A nanobody against a Lacticaseibacillus RelE/ParE family toxin

The starting design is a 126-residue nanobody that sits against a helix and a neighbouring strand of its target, a RelE/ParE family toxin from a type II toxin-antitoxin system of Lacticaseibacillus. Every structure and effect described here comes from computational prediction rather than measurement. Residues are numbered sequentially along each chain, not by an antibody scheme.

Target sequence: MYRVNIYPEARADLFKLEAYLTQSFGHRIANQKIKSLLDQLDGLSYFPRLGKRVPQFVEMESANLFTLQAGKNTVLYHVNDDQAVISIYAVIDIRSELIRAKAFFFRERD

Starting nanobody: QVQLVESGGGSVQAGGSLRLSCAASGNTFSIKVLGWFRQAPGKEREGVAALFRSTGITYYADSVKGRFTVSLDNAKNTVYLQMNSLKPEDTALYYCAAELETDDYGSDRRREFQYWGQGTQVTVSA

Structure prediction before any mutation:
Amino acid sequence: MYRVNIYPEARADLFKLEAYLTQSFGHRIANQKIKSLLDQLDGLSYFPRLGKRVPQFVEMESANLFTLQAGKNTVLYHVNDDQAVISIYAVIDIRSELIRAKAFFFRERD
Amino acid sequence: QVQLVESGGGSVQAGGSLRLSCAASGNTFSIKVLGWFRQAPGKEREGVAALFRSTGITYYADSVKGRFTVSLDNAKNTVYLQMNSLKPEDTALYYCAAELETDDYGSDRRREFQYWGQGTQVTVSA
């Protein structure tokens, strides 16, 4: 099974999301939403390719970058098959252009 | 501690159905994930399905998606694997496994199943 590693940038995203949900809906709902999101990230341990491959990287056969739609959030992640590691790069509420920019930034990280 | 006991295995013809049961006992409130695994003769053990207890979220291997369904009866502490449209390649020893909640909510999230059943045999003939 794959190990899931949440990058500092994605951890910061989760912290901001939790704060927003707490302020908007209270602690109970925020905790439920964050737990559900974390469970979906943990599901990548069993099914690394559950998301959609990011198609805009023409140059990189080694760019195993994917997006997973988890409720209203899009998760940008990388699959390292050699080390069996999933790297979570970002958790964002904004659609494909920001995802493409973040994917380009992270494309060679792992 | 947690004990897991599988049942419901047997022999069926291709296209048939079986329902596996896994009864959990002991300290079951700490269970985070209930998983089904299988091992065919001469092959490595593989994951089949998983259920996250608190959220009810489920995951399936591609080879069984659409045919198998995992579910949980909390009142009985029993997880089920409904196997429909069975194929000869589904023949294997099926294991139930449990992963407990951990105190570590850190950025490095490892999957470890601490408890395993003894397995139940499923045989699908052509």

CDR2 covers the helix. Its F52 lies against target D39, D42, G43 and Y46, its T55 hydrogen bonds to target D39, and its Y59 rests on target G43, F47 and L50. CDR3 runs along the strand, where the backbones of binder S107 and R109 pair with those of target I6 and V4. Binder K32, R109 and R111 form salt bridges with target D42. Each design below is made from, and compared with, the best one so far, called the parent.

The mutation D108A in CDR3 reduces predicted binding. The aspartate lies against target R3 and forms a salt bridge with it, whereas the alanine design has no reliable placement on the toxin. A methyl group probably offers too little to this arginine, and the mutation is dropped.

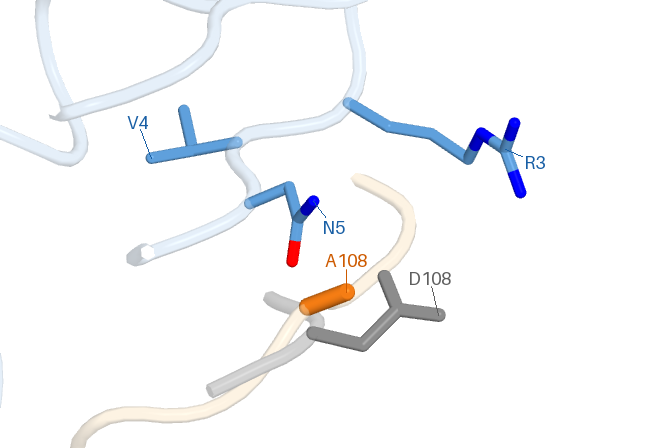
Binder D108A beside target R3, V4 and N5, with the old side chain in gray, the new one in orange and target residues in blue. In every panel, a dashed line is a polar contact in that particular model; only those that persist from model to model count as bonds in the text.

With S54Q, S107G and R111H together, predicted binding is essentially unchanged. Binder Q54 gains a hydrogen bond to target K35, and G107 keeps the backbone pairing with target I6. H111 still touches target M1, D42 and S45, but a hydrogen bond replaces the salt bridge to D42. Binder T55 and Y105 lose their respective contacts with target S36 and R11. Gains and losses may cancel, and the parent stays.

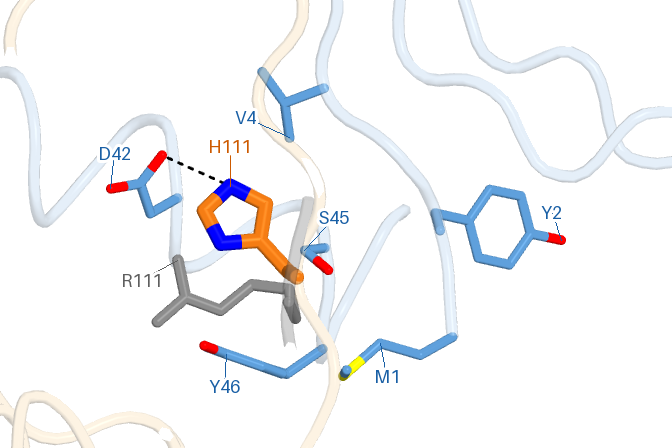
Binder R111H among target M1, D42, S45 and Y46.

R109N lowers predicted affinity. The arginine reaches across target V4, I6 and L38 and pairs its charge with D42, linking strand to helix. With the short, neutral asparagine, no dependable binding mode emerges, which suggests that this parent relies on that reach.

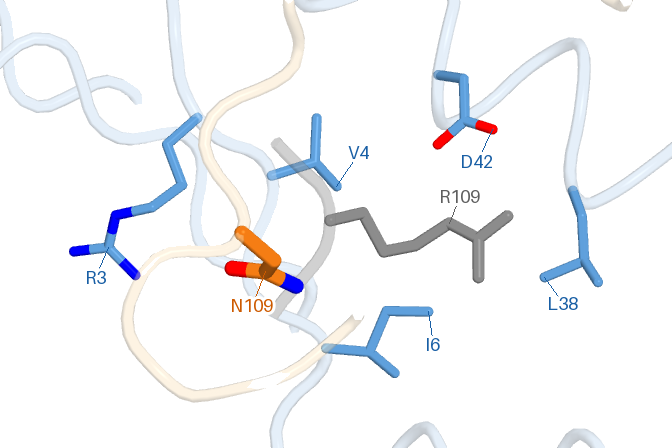
Binder R109N laid onto the parent's pose, near target V4, I6, L38 and D42.

S107G alone leaves the modelled interaction about as strong as before. Glycine gives up the serine's packing against target I6 but keeps the backbone hydrogen bond, which needs no side chain. Elsewhere, binder Y105 trades its bond to target R11 for contact with F15, binder F37 meets target M1, and binder S54 bonds to target D39. The mutation is not kept.

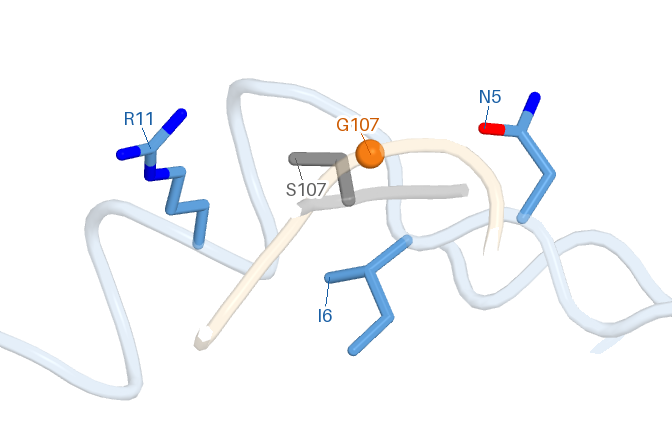
Binder S107G next to target N5, I6 and R11.

Combining F52M, Y105N and D108E makes the modelled interaction weaker. In the parent these residues supply a ring against the target helix, a hydrogen bond to target R11 and a salt bridge to target R3. The new design cannot be placed with confidence, and the loss cannot be assigned to any one mutation.

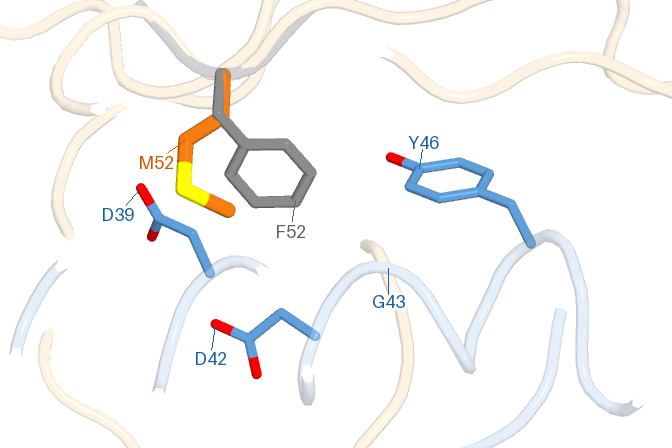
Binder F52M superimposed on the parent's pose, with target D39, D42, G43 and Y46.

The design carrying F52T, T55N and S107V has lower predicted affinity. It removes the same ring, alters the hydrogen bond partner of target D39 and puts a branched side chain beside target I6. Its position on the toxin is uncertain, and any of these changes could be responsible.

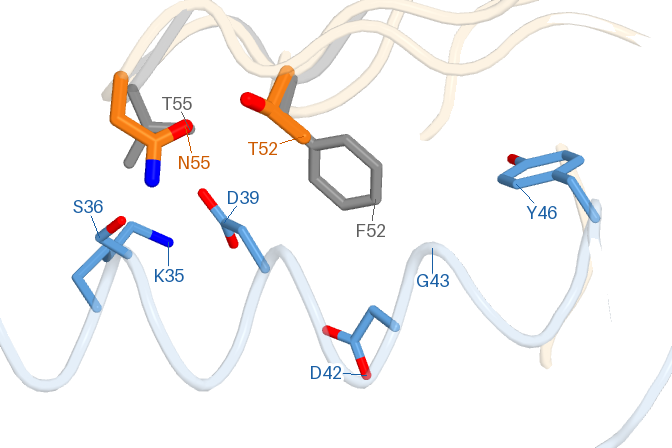
Binder F52T and T55N laid onto the parent's pose, along target S36, D39, D42, G43 and Y46.

When F52L is made alone, predicted binding is reduced. Leucine is hydrophobic too, yet the design finds no settled pose. Target G43 has no side chain and leaves a shallow patch between D39 and Y46, which a flat ring plausibly covers better than a branched chain. The starting design remains the parent.

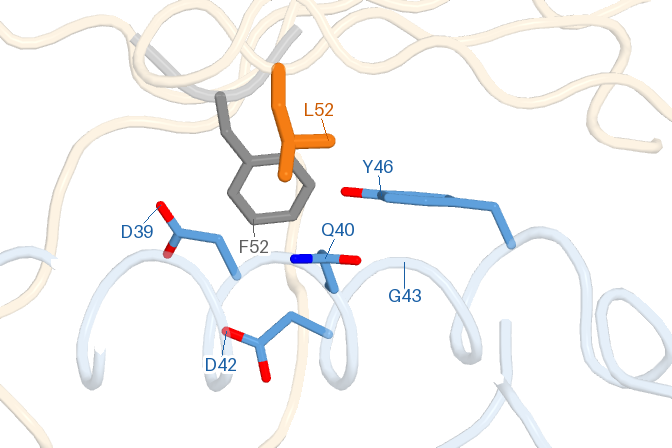
Binder F52L facing target D39, Q40, D42, G43 and Y46.

T55S, Y59Q and D108N together make predicted affinity much higher. S55 preserves the contact with target S36 and the hydrogen bond to D39, while Q59 lies on target G43, F47 and L50 as the tyrosine does. N108 holds target R3 by a hydrogen bond instead of a salt bridge, and binder S107 gains a hydrogen bond to target R11. Position 108 evidently needs no negative charge in this setting. These modest shifts do not explain so large a gain, and no single mutation can be credited. This design becomes the parent.

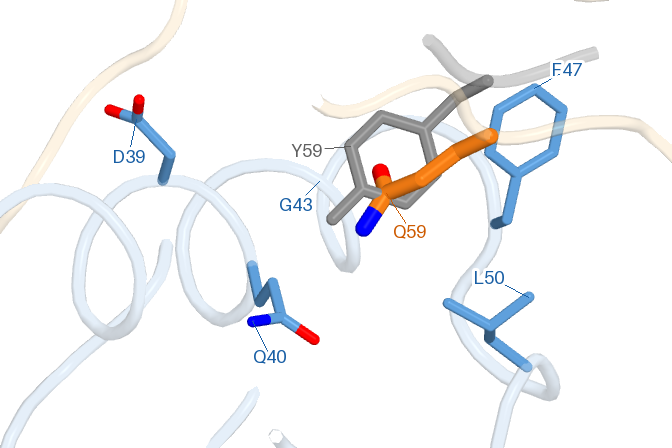
Binder Y59Q against target G43, F47 and L50.

A50I in CDR2 improves predicted binding. Alanine touches only target Y46, whereas isoleucine reaches F47 as well. The larger aliphatic group probably fills space beside these rings and buries more nonpolar surface. Although binder I57 loses contact with target S36, the mutation is carried forward.

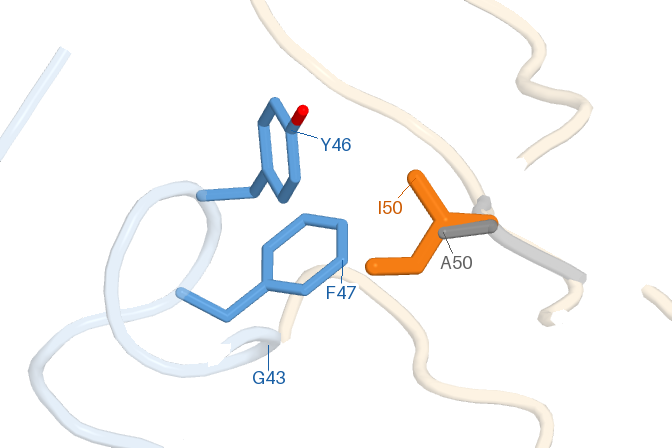
Binder A50I beside target G43, Y46 and F47.

With I50R, the modelled interaction gets far weaker. The isoleucine's fit against target Y46 and F47 gives way to a complex with no well-defined arrangement. Arginine is probably too long for the space, and its charge would be costly to bury. The parent keeps I50.

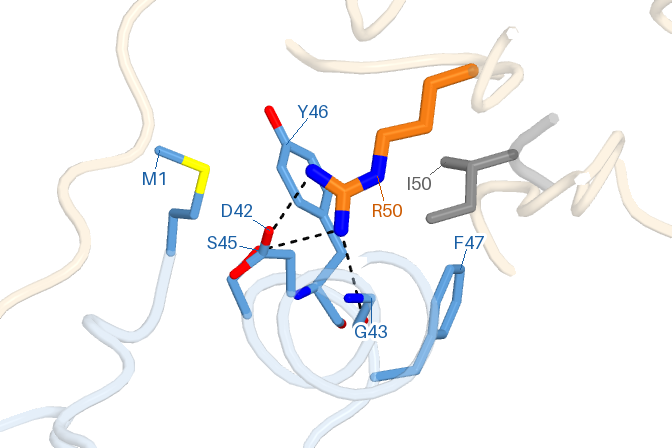
Binder I50R near target D42, S45, Y46 and F47.

F113V in CDR3 raises predicted affinity. Phenylalanine rests on target M1 and Y46, while valine only grazes them. Binder S107 also loses its bond to target R11, and binder R111 its contact with target Y46. The contacts do not account for the gain, though relief of crowding around Y46 is one possibility. The V113 design is the new parent.

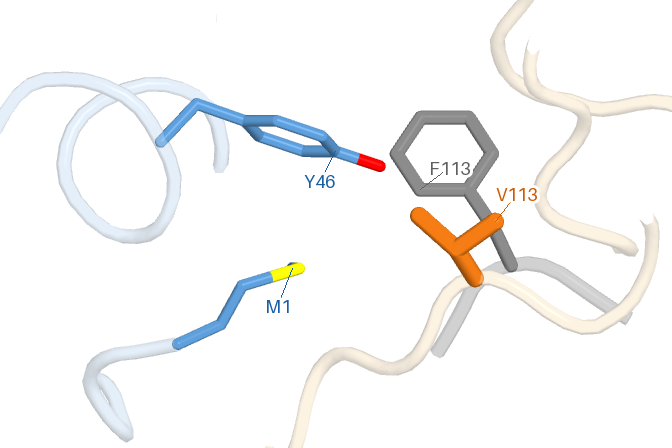
Binder F113V next to target M1 and Y46.

Made in this parent, R109N leaves predicted binding about the same. Asparagine merely brushes target R3, giving up the backbone pairing with V4 and the salt bridge to D42, and binder S107 loses its hydrogen bonds to target I6. Meanwhile binder R111 gains hydrogen bonds to target S45 and the D42 backbone. Since the same mutation sets back the starting design, the remodelled interface seems to depend less on the strand. The parent retains R109.

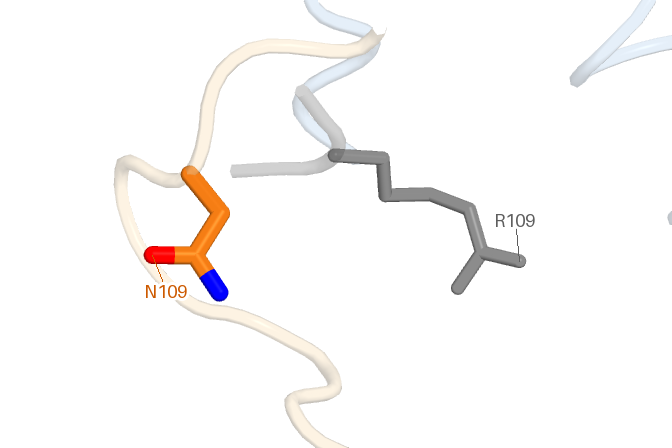
Binder R109N, with the parent laid onto the new pose and no target residue close enough to be drawn.

F52H, Q59W and N108W in combination greatly reduce predicted binding. Histidine makes the ring over target G43 more polar, and bulky tryptophans replace amides that hydrogen bond to the target's Q40 backbone and to its R3. No trustworthy pose results. Crowding and lost hydrogen bonds are both plausible causes, but the effects cannot be separated.

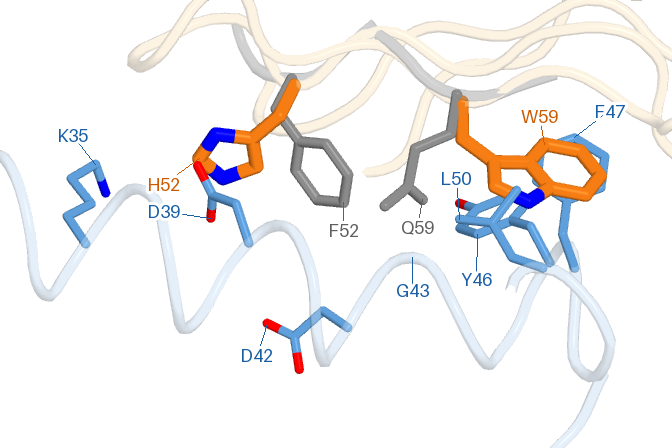
Binder Q59W and F52H superimposed on the parent's pose, with target D39, D42, G43, F47 and L50.

For I50E, N108D and R111K together, predicted affinity is much lower, and the nanobody's placement is unresolved. Glutamate puts a charge where isoleucine meets target Y46 and F47, aspartate restores the original partner of target R3, and lysine keeps a positive charge for target D42 without arginine's broad guanidinium group. The result with I50R makes E50 a likely contributor, although this design does not isolate it.

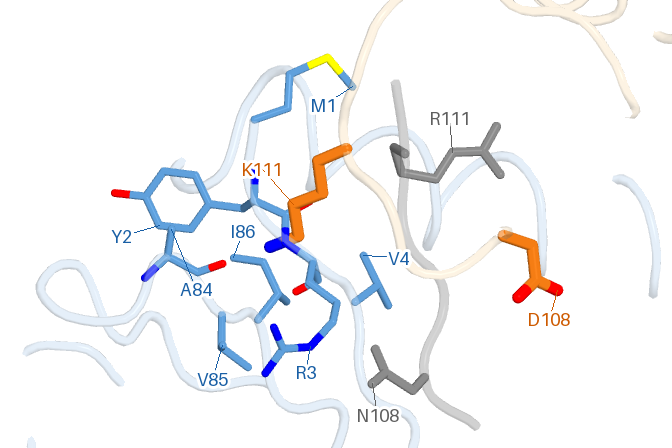
Binder R111K and N108D laid onto the parent's pose, near target M1, Y2, R3 and V4.

S54A makes no appreciable difference to predicted binding. The serine scarcely reaches target K35, and alanine has no consistent contact with the toxin. This CDR2 position appears to lie at the rim, where a hydroxyl adds little. The parent is unchanged.

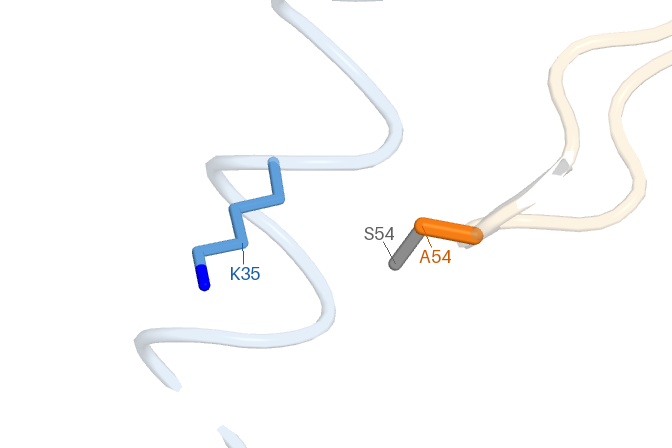
Binder S54A beside target K35.

I50W makes the modelled interaction much weaker. Tryptophan still lies against target Y46 and F47, but binder S107 loses a hydrogen bond to the backbone of target I6. That alone hardly explains so large a loss. The indole may be too big for the space and disturb how the nanobody sits, and it is not kept.

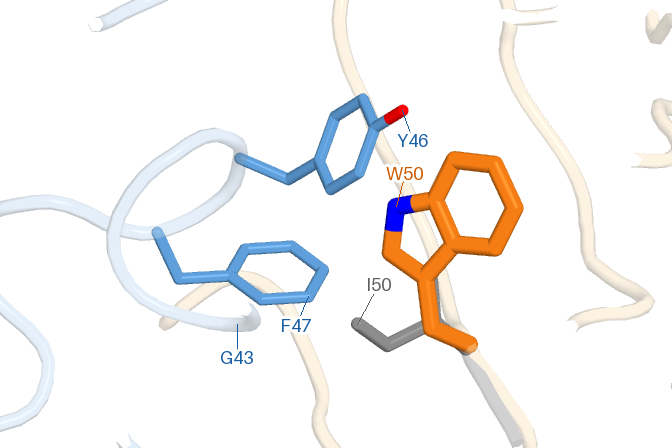
Binder I50W against target G43, Y46 and F47.

The reversion I50A sharply lowers predicted affinity. Alanine makes only glancing contact with target Y46 and F47, where isoleucine fits against both. This supports the inference that filling the space matters, perhaps more so once binder F113, another neighbour of target Y46, has become valine.

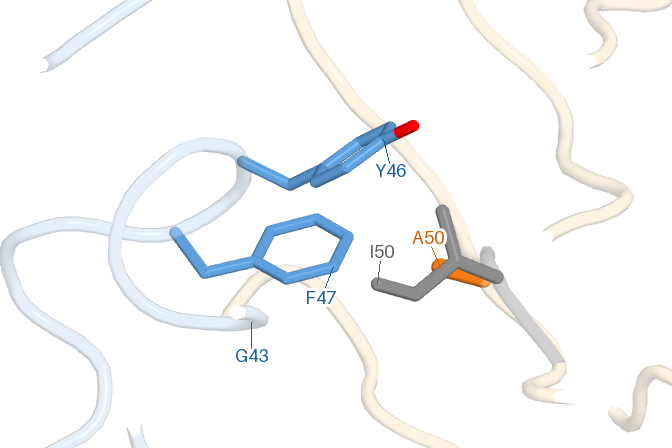
Binder I50A facing target G43, Y46 and F47.

The best design overall carries A50I, T55S, Y59Q, D108N and F113V. Its predicted binding is greatly improved over the start, and its interface is modelled with confidence.

Final nanobody: QVQLVESGGGSVQAGGSLRLSCAASGNTFSIKVLGWFRQAPGKEREGVAILFRSSGITQYADSVKGRFTVSLDNAKNTVYLQMNSLKPEDTALYYCAAELETDDYGSNRRREVQYWGQGTQVTVSA

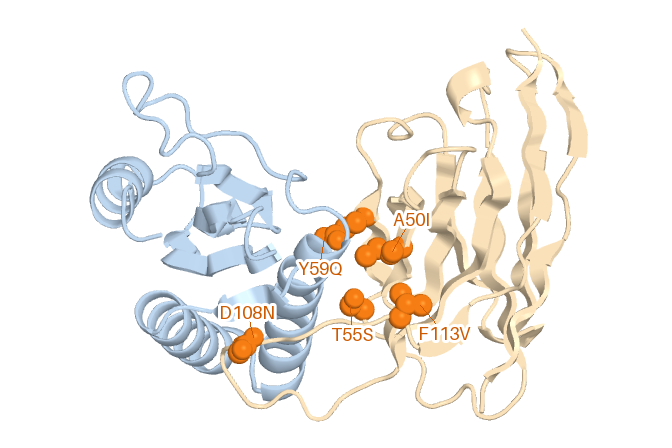
The whole final complex, with the target in pale blue, the binder in pale orange and the side chains that differ from the start as orange spheres.

Against this toxin, the predictions favor a binder that closely covers the helix around target G43, Y46 and F47. The clearest preference is for a medium-sized aliphatic side chain at binder position 50, where isoleucine does far better than alanine, tryptophan or arginine. Phenylalanine is favored at binder position 52, as every design that replaces it fares worse, while valine is preferred to phenylalanine at 113. Binder S55, Q59 and N108 are favored as a set, offering neutral hydrogen bonding groups to target D39, Q40 and R3.

In the favored arrangement, binder K32, R109 and R111 surround target D42 with positive charge, and the CDR3 backbone pairs with target V4 and I6. The need for binder R109 depends on the rest of the interface, and binder positions 54 and 107 tolerate small residues. The predictions argue against charge, great bulk or empty space at binder position 50, against losing the phenyl ring at 52, and against leaving target R3 without a polar partner at 108.